The starting design is a 65-residue minibinder whose two helices lie against the DNA-binding protein HU from Gammaproteobacteria. Helix 1 reaches across the target's strands to its N-terminal helices, while helix 2 meets the strands and the C-terminal helix.

Target sequence: MRKPELAAAIADRTGLTREKASEVITAVTDQISAAAARGEDVTLIGFGTFNIRNREARDGRNPQTGAAIRIPASKTVGFKAGKALKEQIT

Starting binder: SALEAIEATNKAKISLAVEGMFAIDILKNSDSPKDKEAAKELAKSLIEIFDDYNKRLEELEAELD

Here is the predicted structure of the unmutated complex.
């Protein structure tokens, strides 16, 4: 299901316009991204947890060329499915 | 750049999870048995995709060490 189809389904269920439903999807994504930038885990009850992993700046190699590169500090996002989501696939 | 690749990966994970969450909720609450089954398949696929992302991140880290 693509974002336009998802927005239409949300709009139909909630009475929102498709444009407003699309803005809701984007707002949720932006808020989780902002929390990740702050290094804060985000838990969506009934779904799962975004785990934020802090990565220090380091030296590395380009895996394609083998050339030395500088890897800047970053935060990476993992996701761990919660119990309720995992029960959906039984 | 490496930073841009990391940021794009983070955004893709978040977008996939958010879009998947809404889609699963809509489908599992549908009256259609086909939609309810599709919700289970989507949940399974999403969990597998995130497990794969975590594995690929570990492989990239190993290459840099």
């Amino acid at each position: 299901m693509r974002k336009p189809e998802l927005a239409a389904a949300i709009a139909d269920r909630t009475g929102l316009t498709r444009e407003k439903a699309s803005e809701v999807i984007t707002a949720v994504t932006d808020q989780i991204s902002a929390a990740a930038a702050r290094g804060e885990d985000v838990t969506l009850i009934g779904f799962g947890t975004f785990n934020i992993r802090n990565r220090e700046a380091r030296d590395g190699r380009n895996p394609q060329t083998g050339a030395a590169i500088r890897i800047p500090a970053s935060k990476t996002v993992g996701f761990k499915a919660g119990k309720a989501l995992k029960e959906q696939i039984t | 750049s490496a930073l841009e690749a990391i940021e794009a990966t983070n955004k893709a994970k978040i977008s996939l999870a958010v879009e998947g969450m809404f889609a699963i909720d809509i489908l599992k609450n549908s009256d259609s048995p086909k939609d309810k089954e599709a919700a289970k398949e989507l949940a399974k696929s999403l969990i597998e995709i995130f497990d794969d992302y975590n594995k690929r991140l570990e492989e990239l880290e190993a290459e840099l060490d």

Every structure and binding outcome here is computed, with nothing measured. Each design makes substitutions in the parent sequence, the best binder so far.

## Design 1: M21Y, I26Q, I47W

Binder M21 rests on target L44 and F47, I26 on target A9 and I10, and I47 on target A81, L85 and K86. What is the expected effect of M21Y, I26Q and I47W?

They are expected to diminish binding, and no reliable pose emerges. Larger rings and a polar glutamine may fit these hydrophobic patches poorly, but their effects cannot be separated.

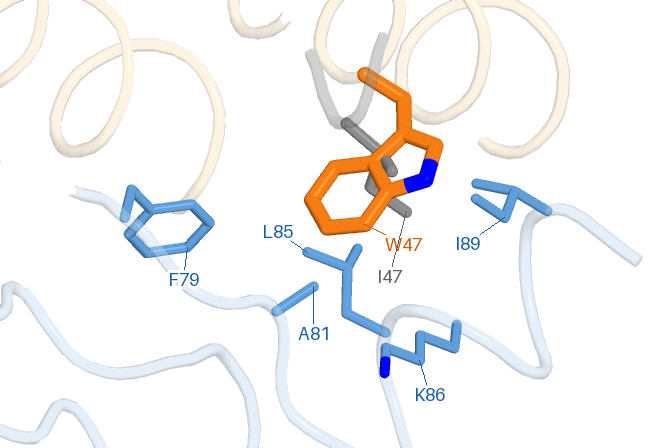
I47W beside target A81, L85 and K86, with the old side chain gray, the new one orange and target residues blue. In every panel, a dashed line is a polar contact in that particular model; the text goes by what most predictions agree on, which may be fewer bonds.

## Design 2: N10K, K13M

Binder N10 hydrogen-bonds to the backbone of target K75 and V77, and binder K13 to that of V77. True or false: N10K with K13M changes predicted binding very little?

True, so the parent sequence stays. The lysine now touches target V77 and the methionine target G78, and new packing may offset the lost hydrogen bonds.

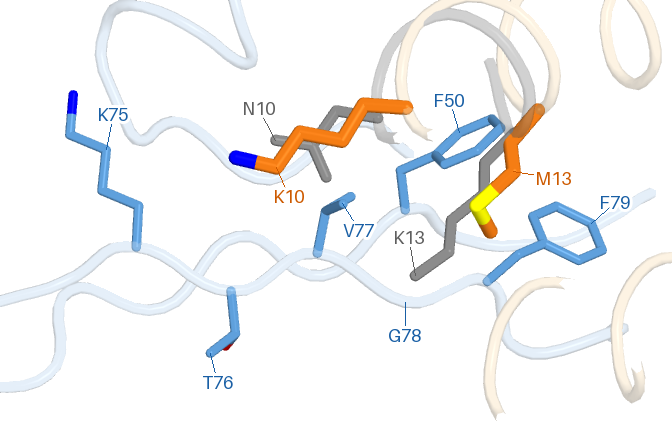
N10K and K13M beside target K75, V77 and G78.

## Design 3: N29Q

Binder N29, on helix 1, only grazes target R13. Does N29Q weaken the interaction?

No, the predicted interaction is essentially unaffected, and the substitution is not kept. The pose is uncertain, so contacts cannot explain the result.

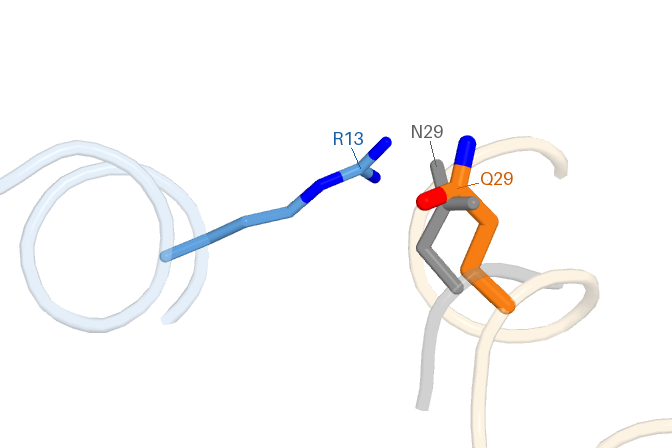
N29Q beside target R13.

## Design 4: I6T, S15E

On helix 1, I6 lies against target S74 and S15 brushes target T29. Do I6T and S15E disrupt association?

No, modelled association is promoted, and this becomes the parent sequence. The threonine skims target K75, while the glutamate settles against target T29. Its longer reach may help, though neither substitution is tested alone.

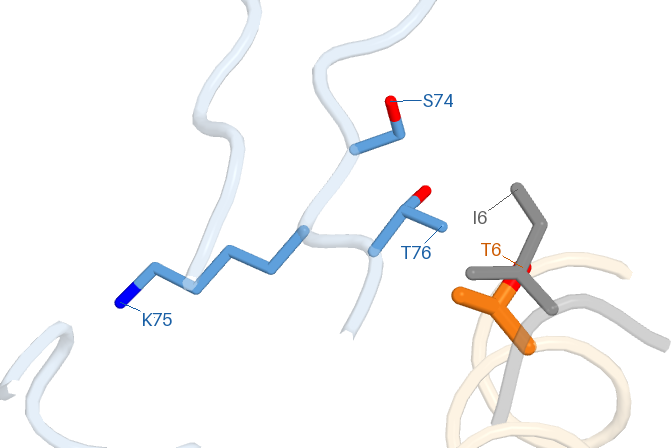
I6T beside target S74, K75 and T76.

## Design 5: I24Y

Binder I24, on helix 1, just reaches target F47, L85 and Q88. Is I24Y an upgrade or a downgrade?

A predicted downgrade. Tyrosine packs against all three, and binder A43 gains target L85. The added contacts do not explain the loss.

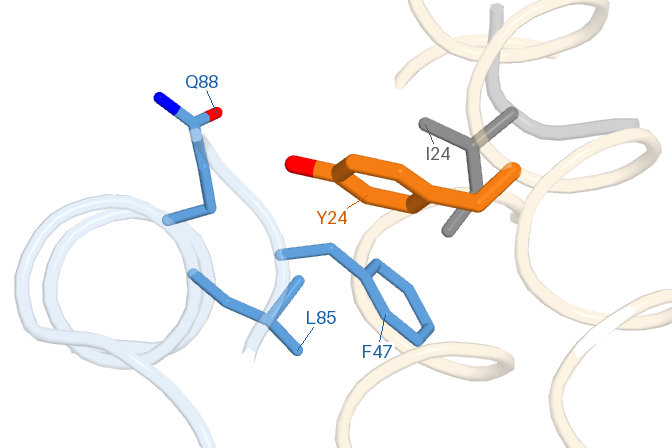
I24Y beside target F47, L85 and Q88.

## Design 6: F22Y

Binder F22, on helix 1, nestles among target L6, I10, I25 and V28. True or false: F22Y would boost affinity?

False; predicted affinity goes down, with no dependable pose. Tyrosine adds only a hydroxyl, which is probably costly to bury among side chains that cannot hydrogen-bond to it.

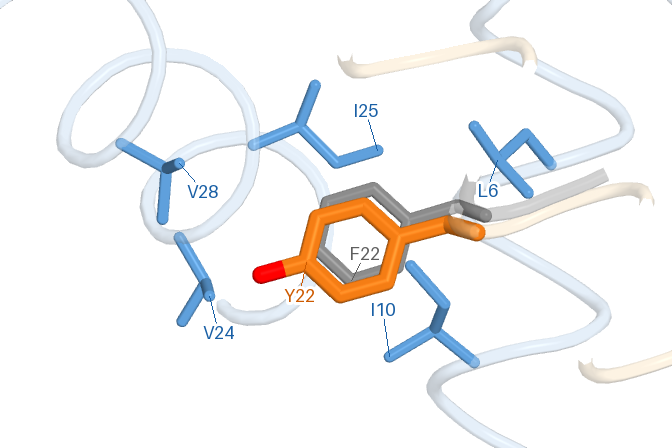
F22Y among target L6, I10, I25 and V28.

## Design 7: V18M, L27I, I47V

Binder V18 touches target V28, L27 grazes target M1, and I47 sits against target A81, L85, K86 and I89. What should V18M, L27I and I47V do to binding?

They are expected to diminish it greatly, and the binder cannot be placed with confidence. All three remain hydrophobic, so shape is the likely problem: methionine may crowd its site, or valine leave a gap.

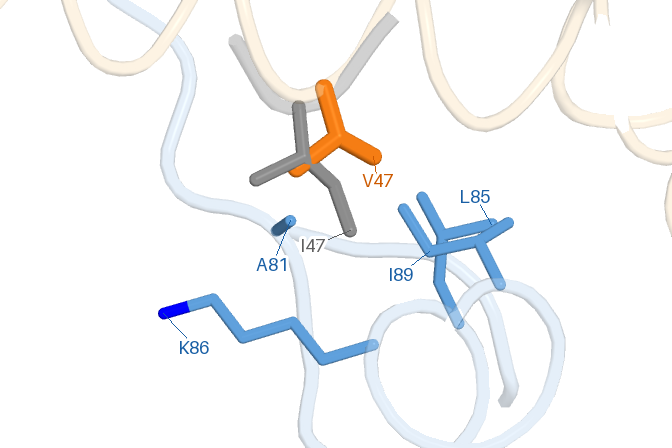
I47V beside target A81, L85, K86 and I89.

## Design 8: I24Y, E37K

Binder I24 lightly touches target F47, L85 and Q88, while E37 on helix 2 has no lasting contact. True or false: I24Y with E37K hardly changes binding?

False; predicted binding deteriorates. Tyrosine meets target L85 and Q88, and the lysine stays off the interface. This echoes I24Y alone, with no sign of rescue by the charge reversal.

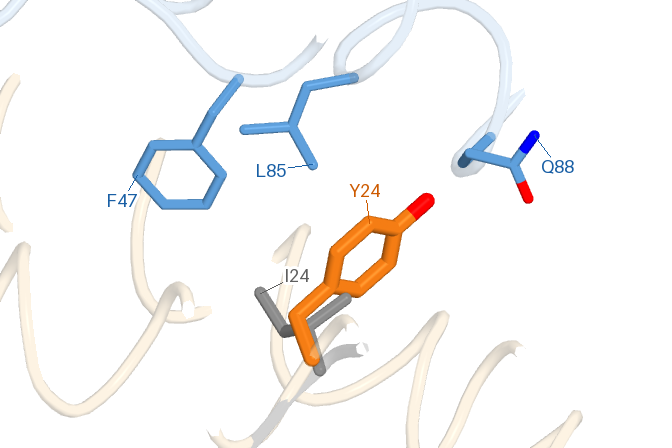
I24Y near target F47, L85 and Q88.

## Design 9: K13T

Binder K13, on helix 1, donates a hydrogen bond to the backbone of target V77. Does K13T weaken the interaction?

No, the modelled interaction tightens, and K13T joins the parent sequence. Threonine scarcely reaches V77, but binder Y53 now bonds to that backbone and binder A17 gains target F79. A shorter side chain may let its neighbours settle against the strand.

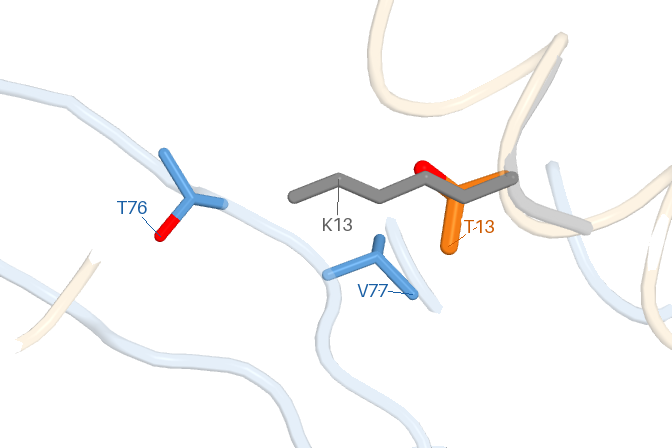
K13T beside target T76 and V77.

## Design 10: T6I, T9I, I24Y

On helix 1, T6 skims target K75 and T76, T9 has no stable contact, and I24 brushes target F47, L85 and Q88. Do T6I, T9I and I24Y disrupt association?

No, predicted association is strongly promoted, and all three are carried forward. Tyrosine packs against its three neighbours, binder L3 gains target P72 and S74, and binder Y53 loses its backbone bond. Neither isoleucine adds contacts, but isoleucine favors a helix more than threonine does and may steady helix 1. Since I24Y alone scores worse, the gain seems to depend on its companions.

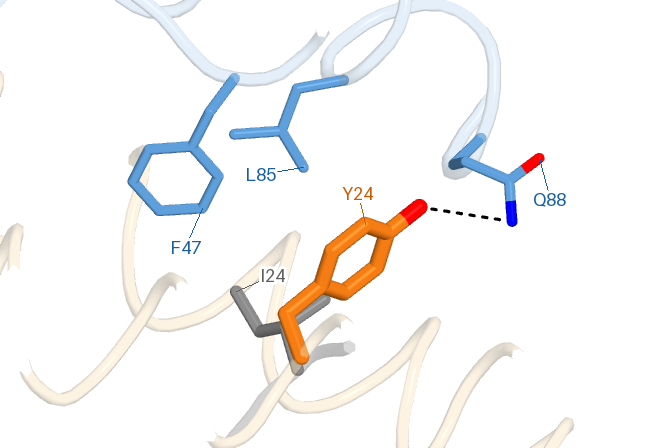
I24Y with target F47, L85 and Q88.

## Design 11: M21V, I26K

On helix 1, M21 covers target L44 and F47, and I26 covers target A9 and I10. Is M21V with I26K an upgrade or a downgrade?

A large predicted downgrade. Valine keeps both partners, but lysine only grazes target A9 and R13, and binder F22 loses target I25 and V28. A shorter side chain, or a positive charge near the arginine, may unseat this hydrophobic cluster.

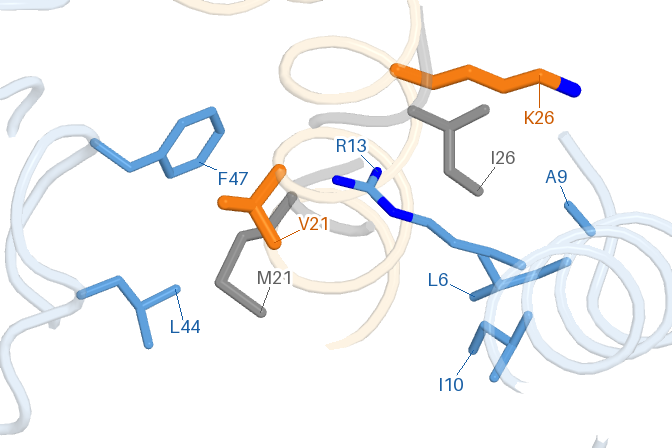
M21V and I26K beside target A9, I10, R13, L44 and F47.

## Design 12: K44M, F50L

On helix 2, K44 leans on target I89 and F50 on target F79. True or false: K44M with F50L would raise affinity?

False; computed affinity falls. Both keep their partners, but binder A43 loses target L85 and binder L46 loses target F47. Helix 2 may shift, though either substitution could be responsible.

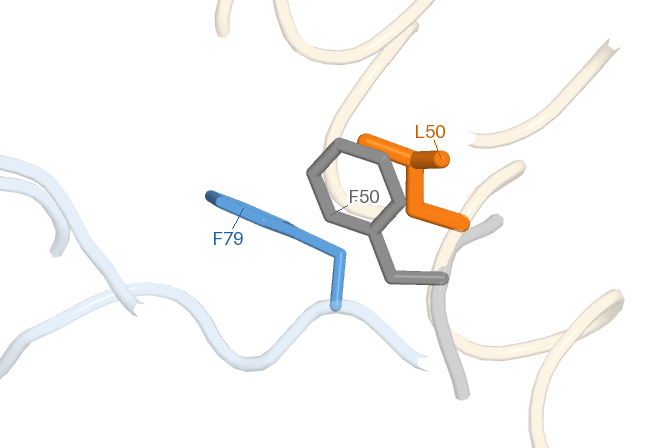
Binder F50L beside target F79.

## Design 13: I6T, F50N

Binder I6 brushes target K75 and T76, and binder F50 rests on target F79. What effect is expected from I6T and F50N?

Binding is expected to fall sharply. Asparagine leaves F79 to hydrogen-bond with target R53, binder N54 loses its bond to the F79 backbone, and binder L3 loses target P72 and S74. Rearrangement along either helix could account for the drop.

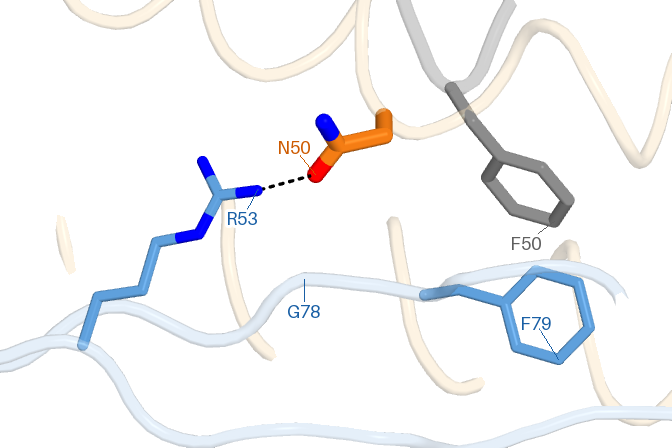
Binder F50N near target R53 and F79, with the old binder laid onto the new pose.

## Design 14: T13M, K28R, L57N

Binder T13 now touches target F50, K28 has no persistent contact, and L57 on helix 2 lies on target T76. True or false: T13M, K28R and L57N change binding very little?

False; modelled binding deteriorates. Methionine spreads over target V77, G78 and F79, and asparagine bonds to the V77 backbone. However, binder I14 loses target T29 and V77, and binder A17 loses F79, so the new contacts may displace more useful ones.

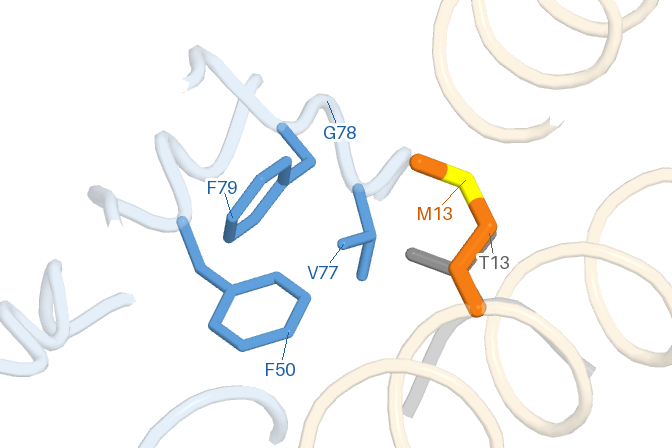
T13M beside target F50, V77, G78 and F79.

## Design 15: E19R, E58K

Binder E19 lies against target L6, and E58 just reaches target R53. Do E19R and E58K weaken the interaction?

No, the predicted interaction is about the same, and the parent sequence stays. Arginine keeps the leucine contact, while lysine has no steady partner. Neither negative charge appears essential.

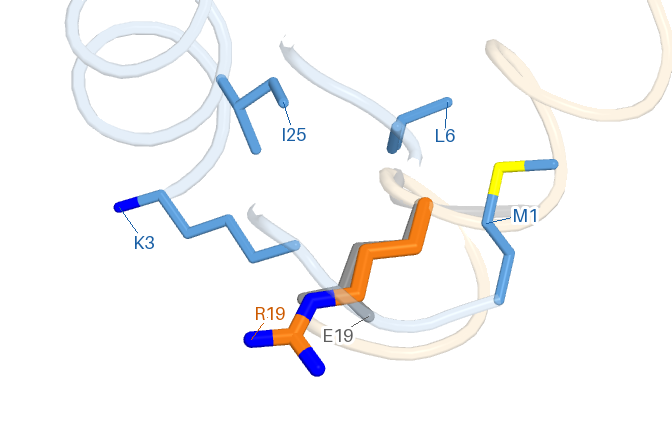
E19R beside target M1, K3 and L6.

## Design 16: I14S, F50W, L57F

Binder I14 is surrounded by target T29, I32, S33, F50 and V77. On helix 2, F50 meets target F79 and L57 meets target T76. Do I14S, F50W and L57F disrupt association?

Yes, predicted association is severely disrupted, leaving no trustworthy pose. Serine may leave a hydrophobic pocket unfilled, and the larger rings may also crowd the strands.

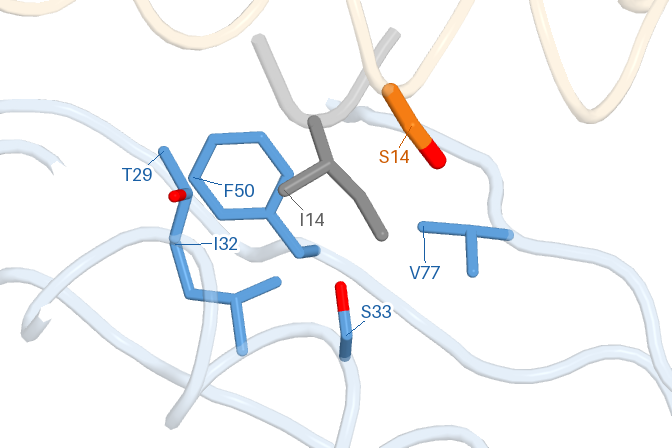
I14S among target T29, I32, S33, F50 and V77.

## Design 17: L3F, F50S, D65S

Binder L3 touches target P72 and S74, binder F50 touches target F79, and the terminal D65 forms salt bridges with target R55 and R58. Are L3F, F50S and D65S an upgrade or a downgrade?

Neither; the prediction is a sideways move, which is not kept. Binder F3 grazes target A73, S50 still meets F79, and S65 skims R58. A new salt bridge from binder E61 to target R55 may compensate. In this combination, position 50 apparently manages without a ring.

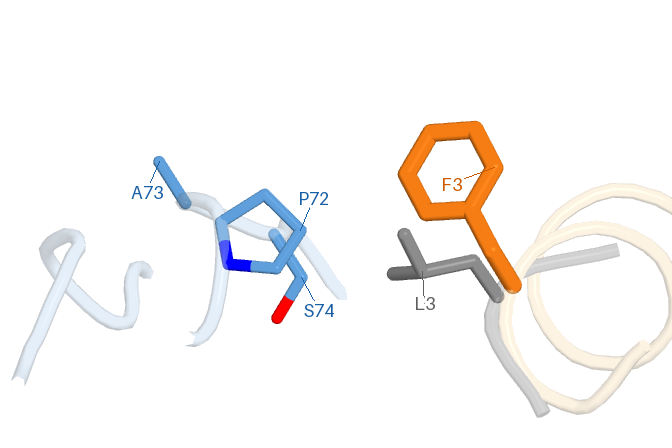
L3F beside target P72, A73 and S74.

## What this target wants

The best design overall is design 10, predicted to bind far better than the start. It carries T9I, K13T, S15E and I24Y, with position 6 restored to isoleucine.

Final binder: SALEAIEAINKATIELAVEGMFAYDILKNSDSPKDKEAAKELAKSLIEIFDDYNKRLEELEAELD

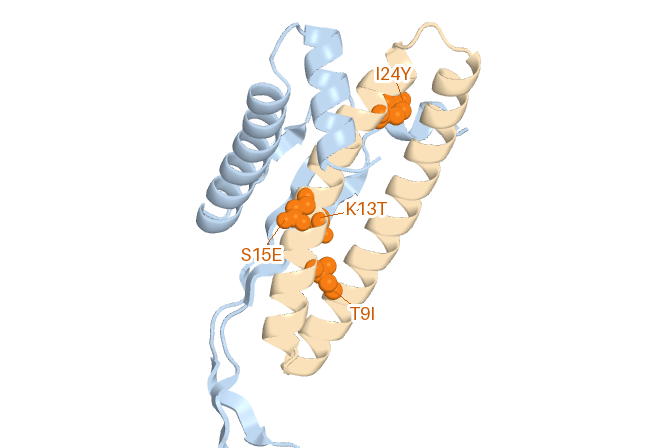
The final complex, with the target pale blue, the binder pale orange and side chains that differ from the start as orange spheres.

The predictions favor a closely fitted hydrophobic face. On helix 1, I14 sits between the target's helix and strands, V18 meets target V28, M21 covers target L44 and F47, and F22 and I26 engage the N-terminal helices. On helix 2, I47 meets the patch around target L85. Only F22 is tested alone among these, and phenylalanine is preferred to tyrosine.

Around that face, the predictions favor a small threonine at binder position 13. Glutamate at 15 and tyrosine at 24 are supported only in combination, the tyrosine alongside isoleucines at 6 and 9. Binder N10 and N54 bond to the target's backbone, and acidic E61 and D65 pair with its arginines, though N10 and D65 can be replaced in some combinations. Binder F50 is a reasonable default, while positions 19, 29 and 58 tolerate the changes tried.

The predictions argue against adding polar groups to the hydrophobic face, resizing its side chains, or assuming that extra contacts mean tighter binding.